Student: How does a nanobody grip a patch of strands and loops where greasy side chains lie among charges and polar backbone groups? The target is ribosome association toxin RatA.

Target sequence: MPQISRSALVPFSAQQMFELVNDVESYPAFLPGCSGTKIIERSDAHMMASVDVSKAGIRKTFVTRNQLVDFNAIEMQLVDGPFQKLVGGWKFIELDATACKIELNLDFEFTNGLVDAAFGKVFRDLTGNMVSAFTKRAKEIYEF

Starting nanobody: EVQLVESGGGLVQAGGSLRLSCVASGITLSSGWNAWYRQPPGNERDWVATIYDDETDYADSVKGRFTVSRDNAKNTLYLQMNSLEPEDTATYYCWDKKNKIWGQGTLVTVSS

Predicted structure:
């Protein structure tokens, strides 16, 4: 079973939500615990990005390679970071032209060590709240 | 001509239950996107629950306590509210996404 499994019904299209989640450069503006992002590589089919996590004295960076399946999925694989593994991603399930179900499923294990235990708590808080954070952000930028 | 009318609000003690109803006229609710929102005194309107077809979703603050449902034969949306807390005190509104209409609201007061 994935360690993070969250879903929501959102009154926005699958494309709207896909584009919001794929806009990794916007994350520091609204995602608590995300202090920075950088696009390393981008194409029509994939994105490689770094994400800086900074909260409660913890500062770590991880890098993922995201396979983009427009506008239905973002599949994530770890490239670098304090993990033994990080896999999973997002699904955007169309309900109709103006509504979708979004799902986040992540399976991860941290590298051993006392430092990684503190990062583990911050990372679980960040990812456990991502679905609600994106739903709130969507209401701010799409309903205006 | 087109309206949503909520009912079933009232005063209830903490730990109690209420069932809210929202009757639609001039439109059909079947399989549509319908939701409950609430507005606590002096605060903005907050999302509570959504139903679309047979799928439901809930705000974290009400999960496990509230249940949204719809009776297509009666053209009525319901909100079953159990284990009520003083923080649930609000005016409750139903919403129909397709027609973009709100009901007038029904007041729920939860006393400690």
């Amino acid at each position: 079973m994935p360690q993070i499994s969250r879903s929501a019904l959102v009154p926005f299209s699958a494309q709207q939500m896909f584009e919001l989640v794929n806009d990794v450069e916007s994350y520091p503006a609204f995602l608590p615990g995300c202090s920075g992002t950088k696009i390393i590589e981008r194409s029509d089919a994939h994105m490689m990005a770094s994400v800086d996590v900074s909260k409660a004295g913890i500062r770590k960076t991880f890098v993922t390679r995201n396979q983009l399946v427009d506008f239905n999925a973002i599949e994530m694989q770890l490239v670098d970071g304090p993990f033994q593994k990080l896999v999973g991603g997002w699904k955007f399930i169309e309900l109709d032209a103006t509504a979708c179900k979004i799902e986040l499923n992540l399976d991860f294990e941290f590298t051993n060590g006392l430092v990684d235990a503190a990062f583990g708590k911050v990372f679980r808080d960040l990812t456990g709240n991502m679905v609600s954070a994106f739903t709130k952000r969507a209401k701010e930028i799409y309903e205006f | 001509e087109v309206q949503l009318v909520e009912s079933g609000g009232g005063l209830v003690q903490a730990g109690g239950s209420l069932r809210l109803s929202c009757v639609a006229s001039g439109i059909t609710l079947s399989s549509g996107w319908n939701a409950w929102y609430r507005q606590p005194p002096g605060n903005e309107r907050d999302w509570v629950a959504t139903i679309y077809d047979d799928e439901t979703d809930y705000a974290d603050s009400v999960k496990g306590r509230f249940t949204v449902s719809r009776d297509n034969a009666k053209n009525t949306l319901y909100l079953q509210m159990n284990s009520l807390e003083p923080e649930d005190t609000a005016t409750y509104y139903c919403w129909d996404k397709k027609n973009k209409i709100w009901g007038q609201g029904t007041l729920v007061t939860v006393s400690s």

Tutor: It has to cover nonpolar surface while finding partners for the polar groups it buries. All structures and outcomes here are a prediction model's presumably reasonable guesses, not measurements.

Numbering runs sequentially along each chain. At the start, the binder's CDR1 residue Trp33 lies against the target's Leu9, Val10, Pro11 and Ala99. In CDR2, Tyr52 meets target Leu95 and Asp96, Glu55 pairs with target Lys101, and Asp57 sits on the strand carrying target Ala8 and Leu9. From CDR3, Lys97 reaches target Pro11 and Thr98.

Student: What does D57R do?

Tutor: It ranks far worse than the start. Asp57 hydrogen-bonds to the backbone of target Leu9, and with arginine no reliable complex emerges. A long, positive side chain presumably cannot stand in for a short acceptor there.

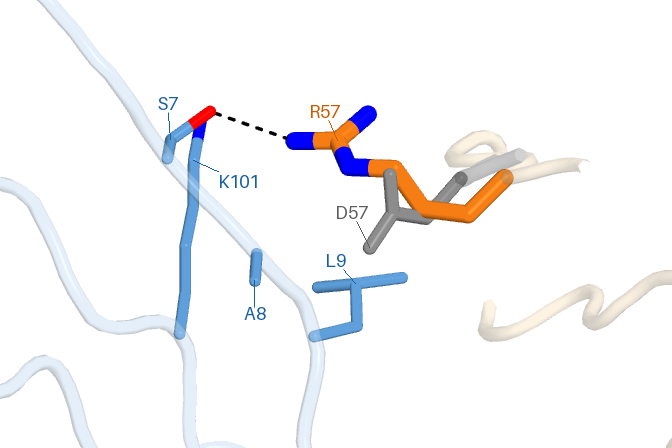
D57R near target Ala8 and Leu9, with the old side chain gray, the new one orange and target residues blue. Each close-up shows one of several predicted models, with close polar atoms joined by dashes; the text goes by what most predictions agree on, which may be fewer bonds.

Student: What about W33L+N34T+Y52F on the starting design?

Tutor: The modelled interface improves, making this the best design so far. The smaller Leu33 keeps target Pro11 and Ala99 but releases Leu9 and Val10. Phe52 rests on target Leu95 and Asp96 without tyrosine's hydrogen bonds, and position 34 has no steady contact before or after.

Elsewhere, binder Tyr37, Thr50 and Trp95 gain contact with target Phe144, Leu9 and Pro11 respectively, while Lys97 loses its hydrogen bond to target Thr98. The binder may settle differently, but no single replacement can take the credit. All three carry forward.

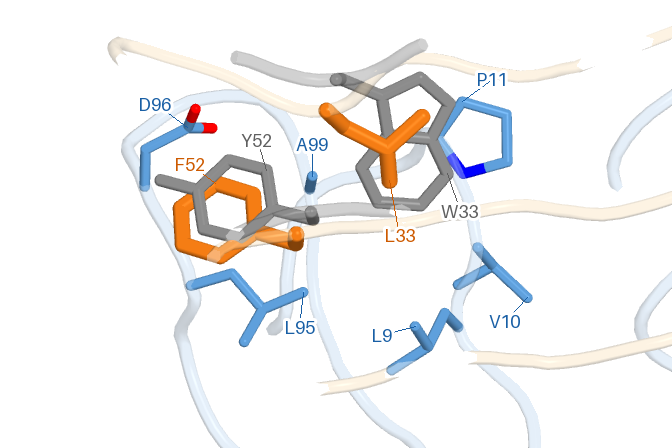
W33L and Y52F beside target Pro11, Leu95, Asp96 and Ala99.

Student: And G32A, in CDR1?

Tutor: This design ranks far worse. Gly32 only grazes target Asp96; alanine makes no lasting contact, and neighbouring Leu33 loses target Ala99. The loop may need a backbone shape that glycine adopts easily.

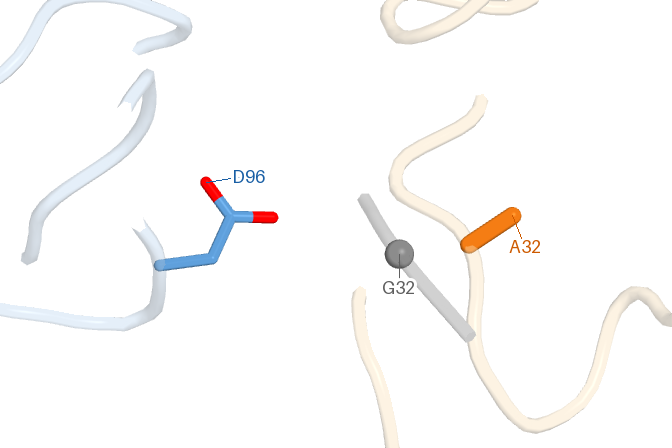
G32A next to target Asp96.

Student: How does T50N+F52I+D57F fare?

Tutor: It is expected to be a far weaker binder. Thr50 and Asp57 lay against target Leu9, and Phe52 against target Leu95 and Asp96. With all three CDR2 residues changed, the binder has no dependable placement, and the blame cannot be divided.

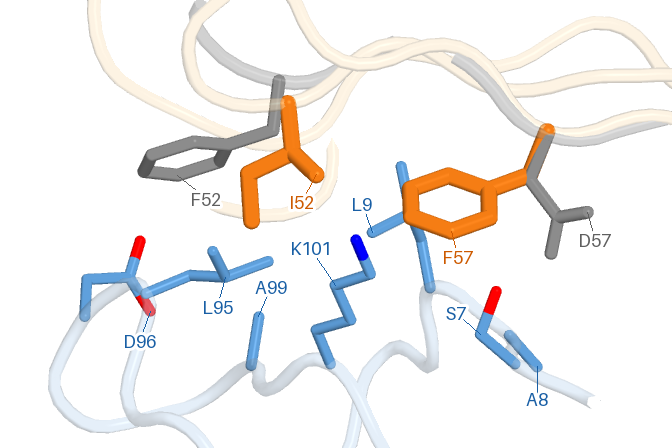
D57F and F52I overlaid on the earlier pose, near target Leu9, Leu95 and Asp96.

Student: What happens with K97N?

Tutor: It ranks better and becomes the best design so far. Lys97 touched target Pro11 and Thr98, hydrogen-bonding to the Pro11 backbone. Asn97 stays against Pro11 and hydrogen-bonds to both the backbone and side chain of Thr98. A short amide seems to suit that loop, even though binder Trp95 loses its Pro11 contact.

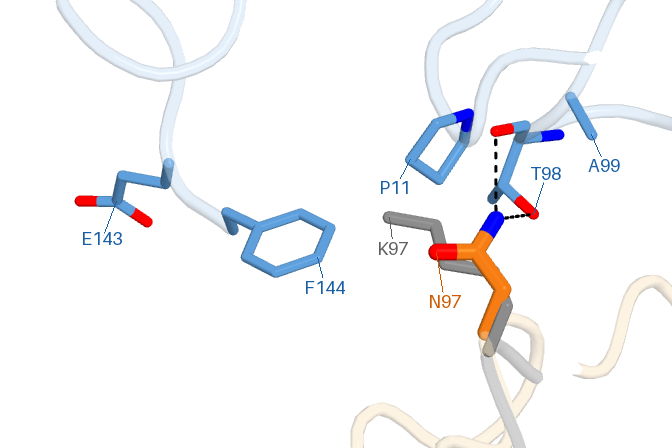
K97N with target Pro11, Thr98 and Ala99.

Student: With Asn97 in place, what does E55R do?

Tutor: The ranking is about the same, so glutamate stays. The salt bridge to target Lys101 gives way to arginine lying along target Leu9 and Leu95. Perhaps the new packing offsets the lost charge pair.

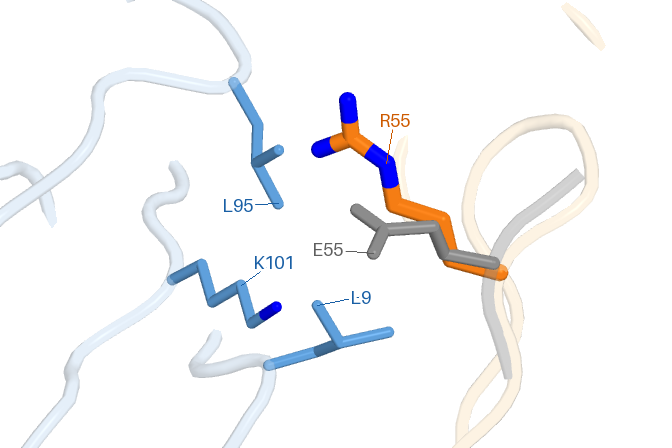
E55R among target Leu9, Leu95 and Lys101.

Student: And D57F by itself?

Tutor: The modelled interface deteriorates sharply, leaving no trustworthy arrangement. Phenylalanine could in principle cover target Ala8 and Leu9, but its ring cannot hydrogen-bond to the backbone as aspartate can, which may be decisive.

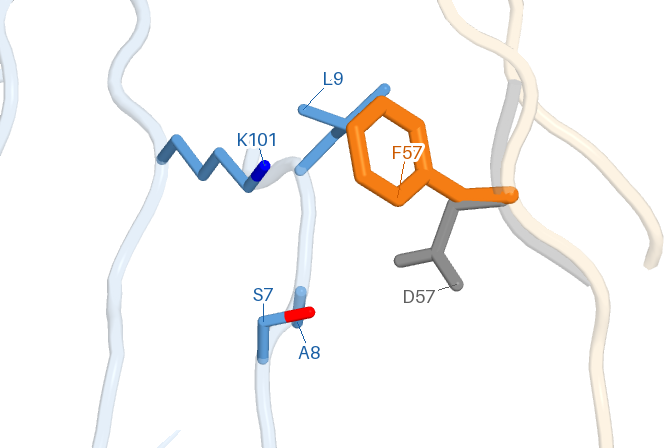
D57F superimposed on the earlier pose, beside target Ala8 and Leu9.

Student: What about E55L?

Tutor: This is expected to be a stronger binder, and it is now the best design so far. Leu55 gives up the salt bridge to target Lys101 and nestles against target Leu9. Exposed salt bridges compete with water, so covering a nonpolar side chain is plausibly worth more here.

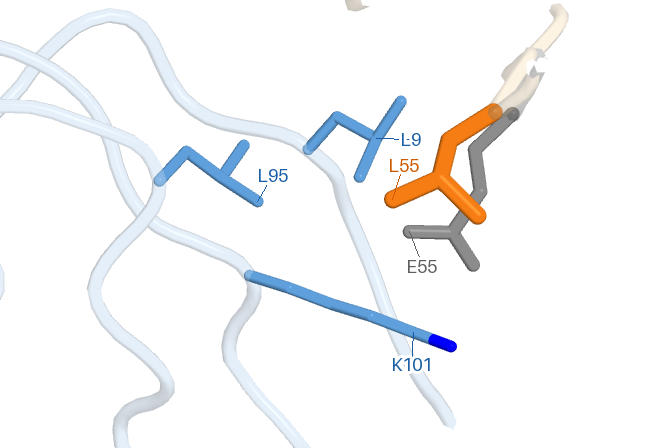
E55L alongside target Leu9, Leu95 and Lys101.

Student: Keeping Leu55, how does L33I do?

Tutor: It ranks far worse. Leu33 touches target Pro11 and Ala99, whereas Ile33 keeps Ala99 but trades Pro11 for Leu95. The two are the same size, so branching closer to the backbone probably gives a poorer fit.

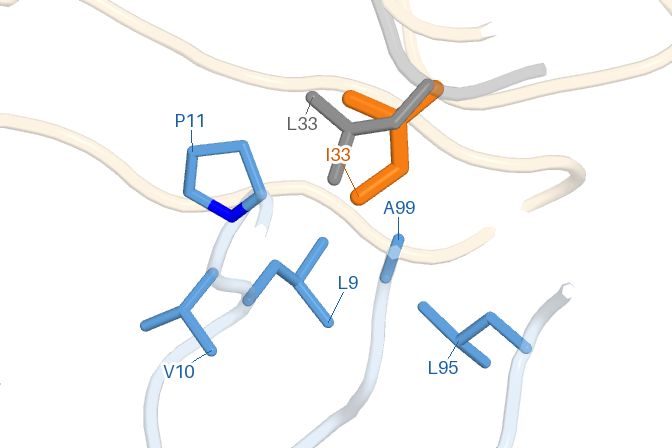
L33I amid target Pro11, Leu95 and Ala99.

Student: And G32E?

Tutor: The design ranks worse. Glycine's faint touch on target Asp96 disappears, and glutamate finds no steady partner. That fits a backbone preference for glycine, though the contacts do not explain why alanine costs more.

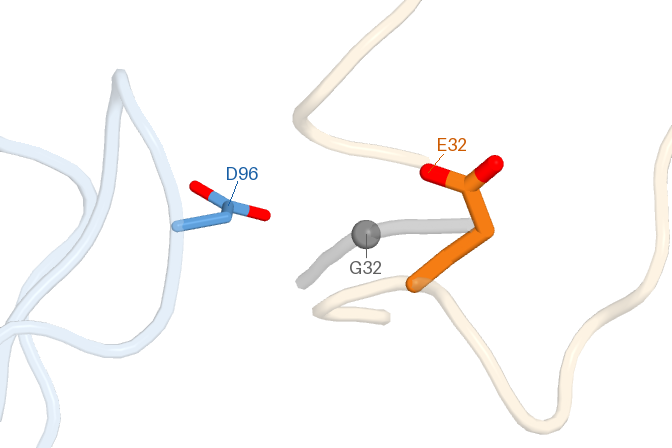
G32E near target Asp96.

Student: What comes of L55A+D57N+N97R?

Tutor: A much weaker binder is predicted, with no convincing docked position. The replacements disturb both the contacts of Leu55 and Asp57 with target Leu9 and the hydrogen bonds of Asn97 to target Thr98. Any of them could be responsible.

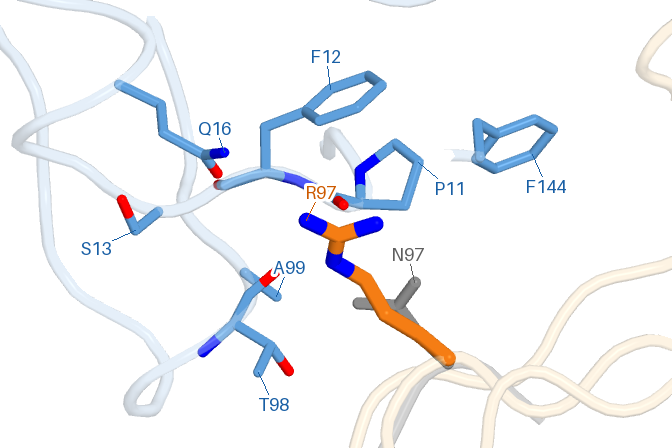
N97R laid onto the earlier pose, near target Pro11, Thr98 and Phe144.

Student: What does F52N do?

Tutor: The modelled interface deteriorates greatly. Phe52 spans target Leu95 and Asp96, but asparagine reaches only Leu95. A small polar group probably covers this surface poorly.

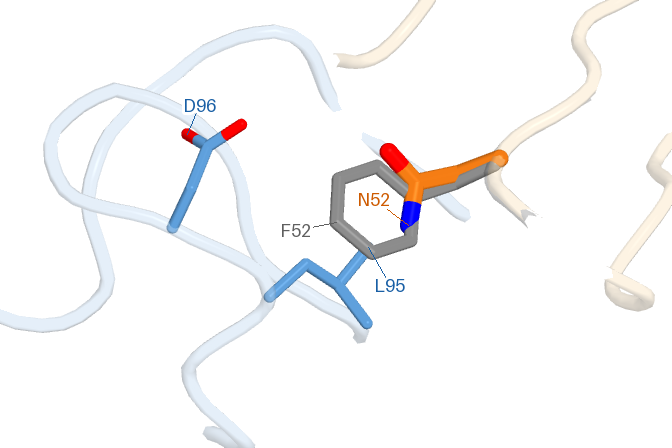
F52N facing target Leu95 and Asp96.

Student: And F52L?

Tutor: That also ranks far worse. Leucine keeps target Leu95 and loses Asp96, and a new contact from binder Leu55 to Leu95 does not compensate. Being hydrophobic appears insufficient; the ring's broad, flat face seems to matter.

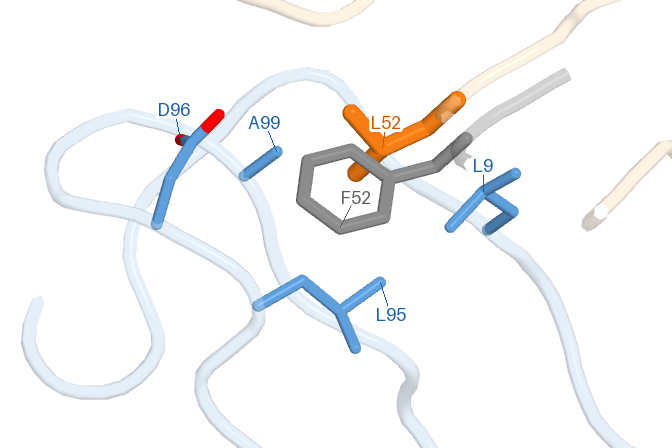
F52L with target Leu9, Leu95 and Asp96.

Student: How about D57G?

Tutor: It is expected to bind far more weakly. Glycine loses the hydrogen bond to the backbone of target Leu9 and scarcely brushes that residue, although binder Arg45 gains a backbone hydrogen bond with target Lys139. Since removing the side chain also hurts, bulk alone is unlikely to explain the arginine and phenylalanine results.

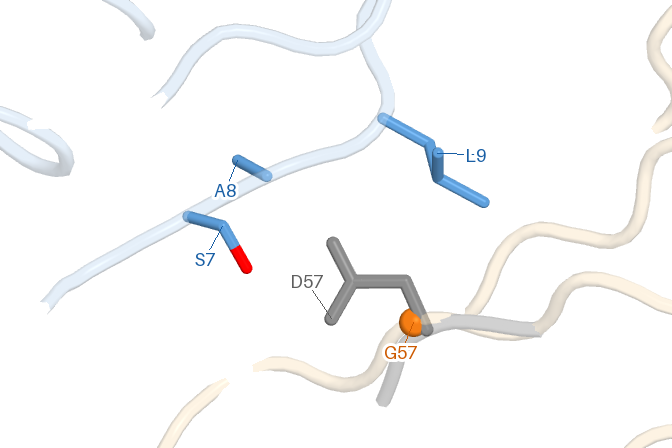
D57G beside target Ser7, Ala8 and Leu9.

Student: What happens with F52D?

Tutor: The design ranks far worse, and its placement becomes uncertain. The ring that covered target Leu95 and Asp96 is gone, and a negative charge near Asp96 may add repulsion.

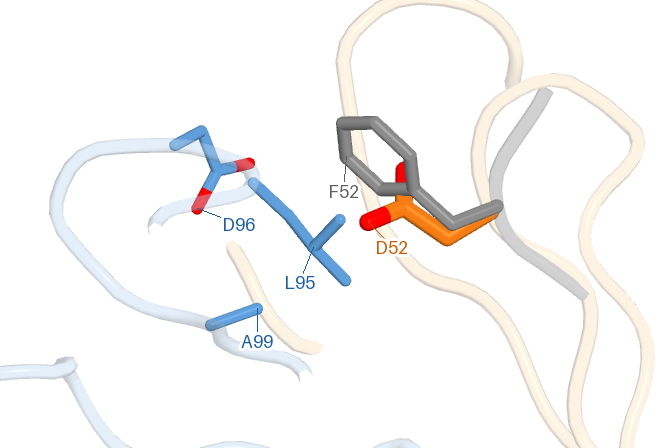
F52D overlaid on the earlier pose, by target Leu95, Asp96 and Ala99.

Student: And L33F?

Tutor: The modelled interface deteriorates. Phenylalanine keeps leucine's contacts with target Pro11 and Ala99 and adds Leu9, Val10 and Leu95, so touching more is not necessarily fitting better. The contacts do not explain the loss, though a bulky ring might hinder the seating of its neighbours.

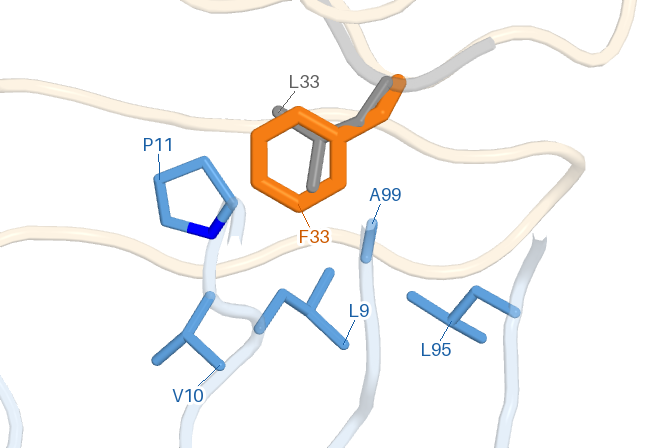
L33F among target Leu9, Val10, Pro11, Leu95 and Ala99.

Student: What does G32Y+N97I+K98N give?

Tutor: It ranks far worse, without a credible complex. Gly32 and Lys98 only skimmed target Asp96 and Thr98 respectively, while Asn97 made hydrogen bonds to Thr98 that an isoleucine side chain cannot. Losing those bonds or the glycine could matter, but the effects are not separated.

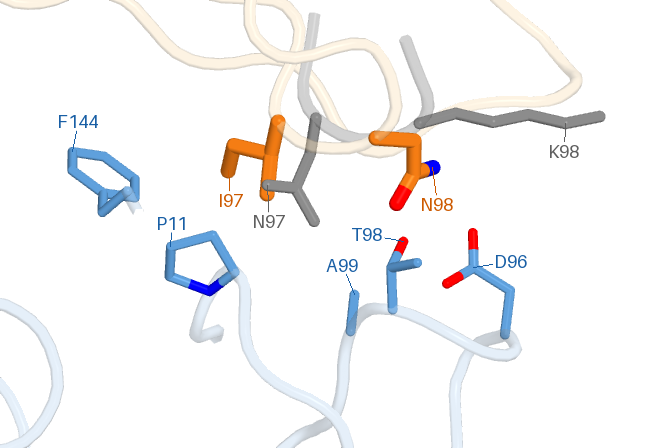
N97I and K98N superimposed on the earlier pose, near target Pro11 and Thr98.

Student: And W95F, in CDR3?

Tutor: The ranking is essentially unchanged, and tryptophan stays. Either ring lies against target Phe144, suggesting that the smaller aromatic is enough for this contact.

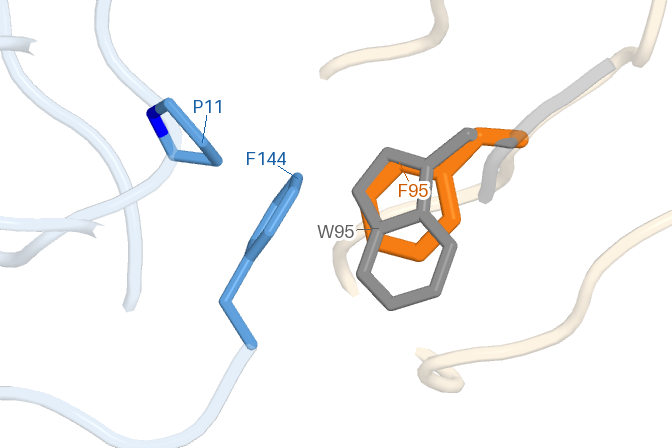
W95F with target Pro11 and Phe144.

Student: Which design is best overall?

Tutor: The one carrying W33L+N34T+Y52F+E55L+K97N. It ranks far better than the start, and its interface is predicted with confidence.

Final sequence: EVQLVESGGGLVQAGGSLRLSCVASGITLSSGLTAWYRQPPGNERDWVATIFDDLTDYADSVKGRFTVSRDNAKNTLYLQMNSLEPEDTATYYCWDNKNKIWGQGTLVTVSS

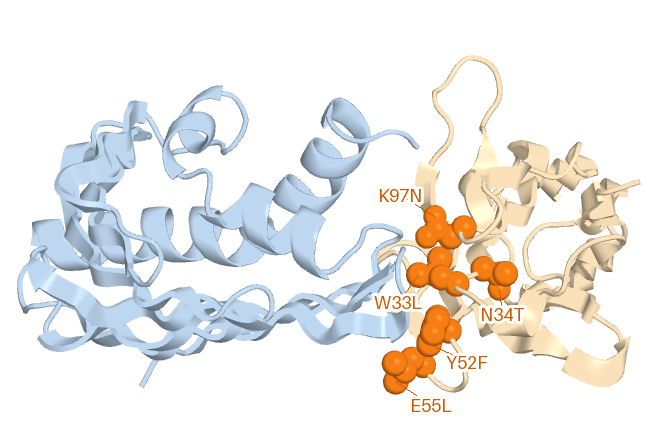
The whole final complex, with the target pale blue, the binder pale orange and side chains that differ from the start as orange spheres.

Student: So what does this target want from a binder?

Tutor: The predictions favor well-shaped nonpolar contacts flanked by short polar side chains. The binder's polar anchors are Asp57, bonded to the backbone of target Leu9, and Asn97, bonded to target Thr98. Leucine suits position 33, against target Pro11 and Ala99, and phenylalanine suits position 52, over target Leu95 and Asp96. Leu55 joins Thr50 in covering target Leu9. Framework Tyr37 and Trp102 meet target Phe144 together with position 95, where tryptophan or phenylalanine serves.

The predictions argue against replacing Asp57, adding a side chain at Gly32, removing the ring at 52, or exchanging Leu33 for isoleucine or phenylalanine.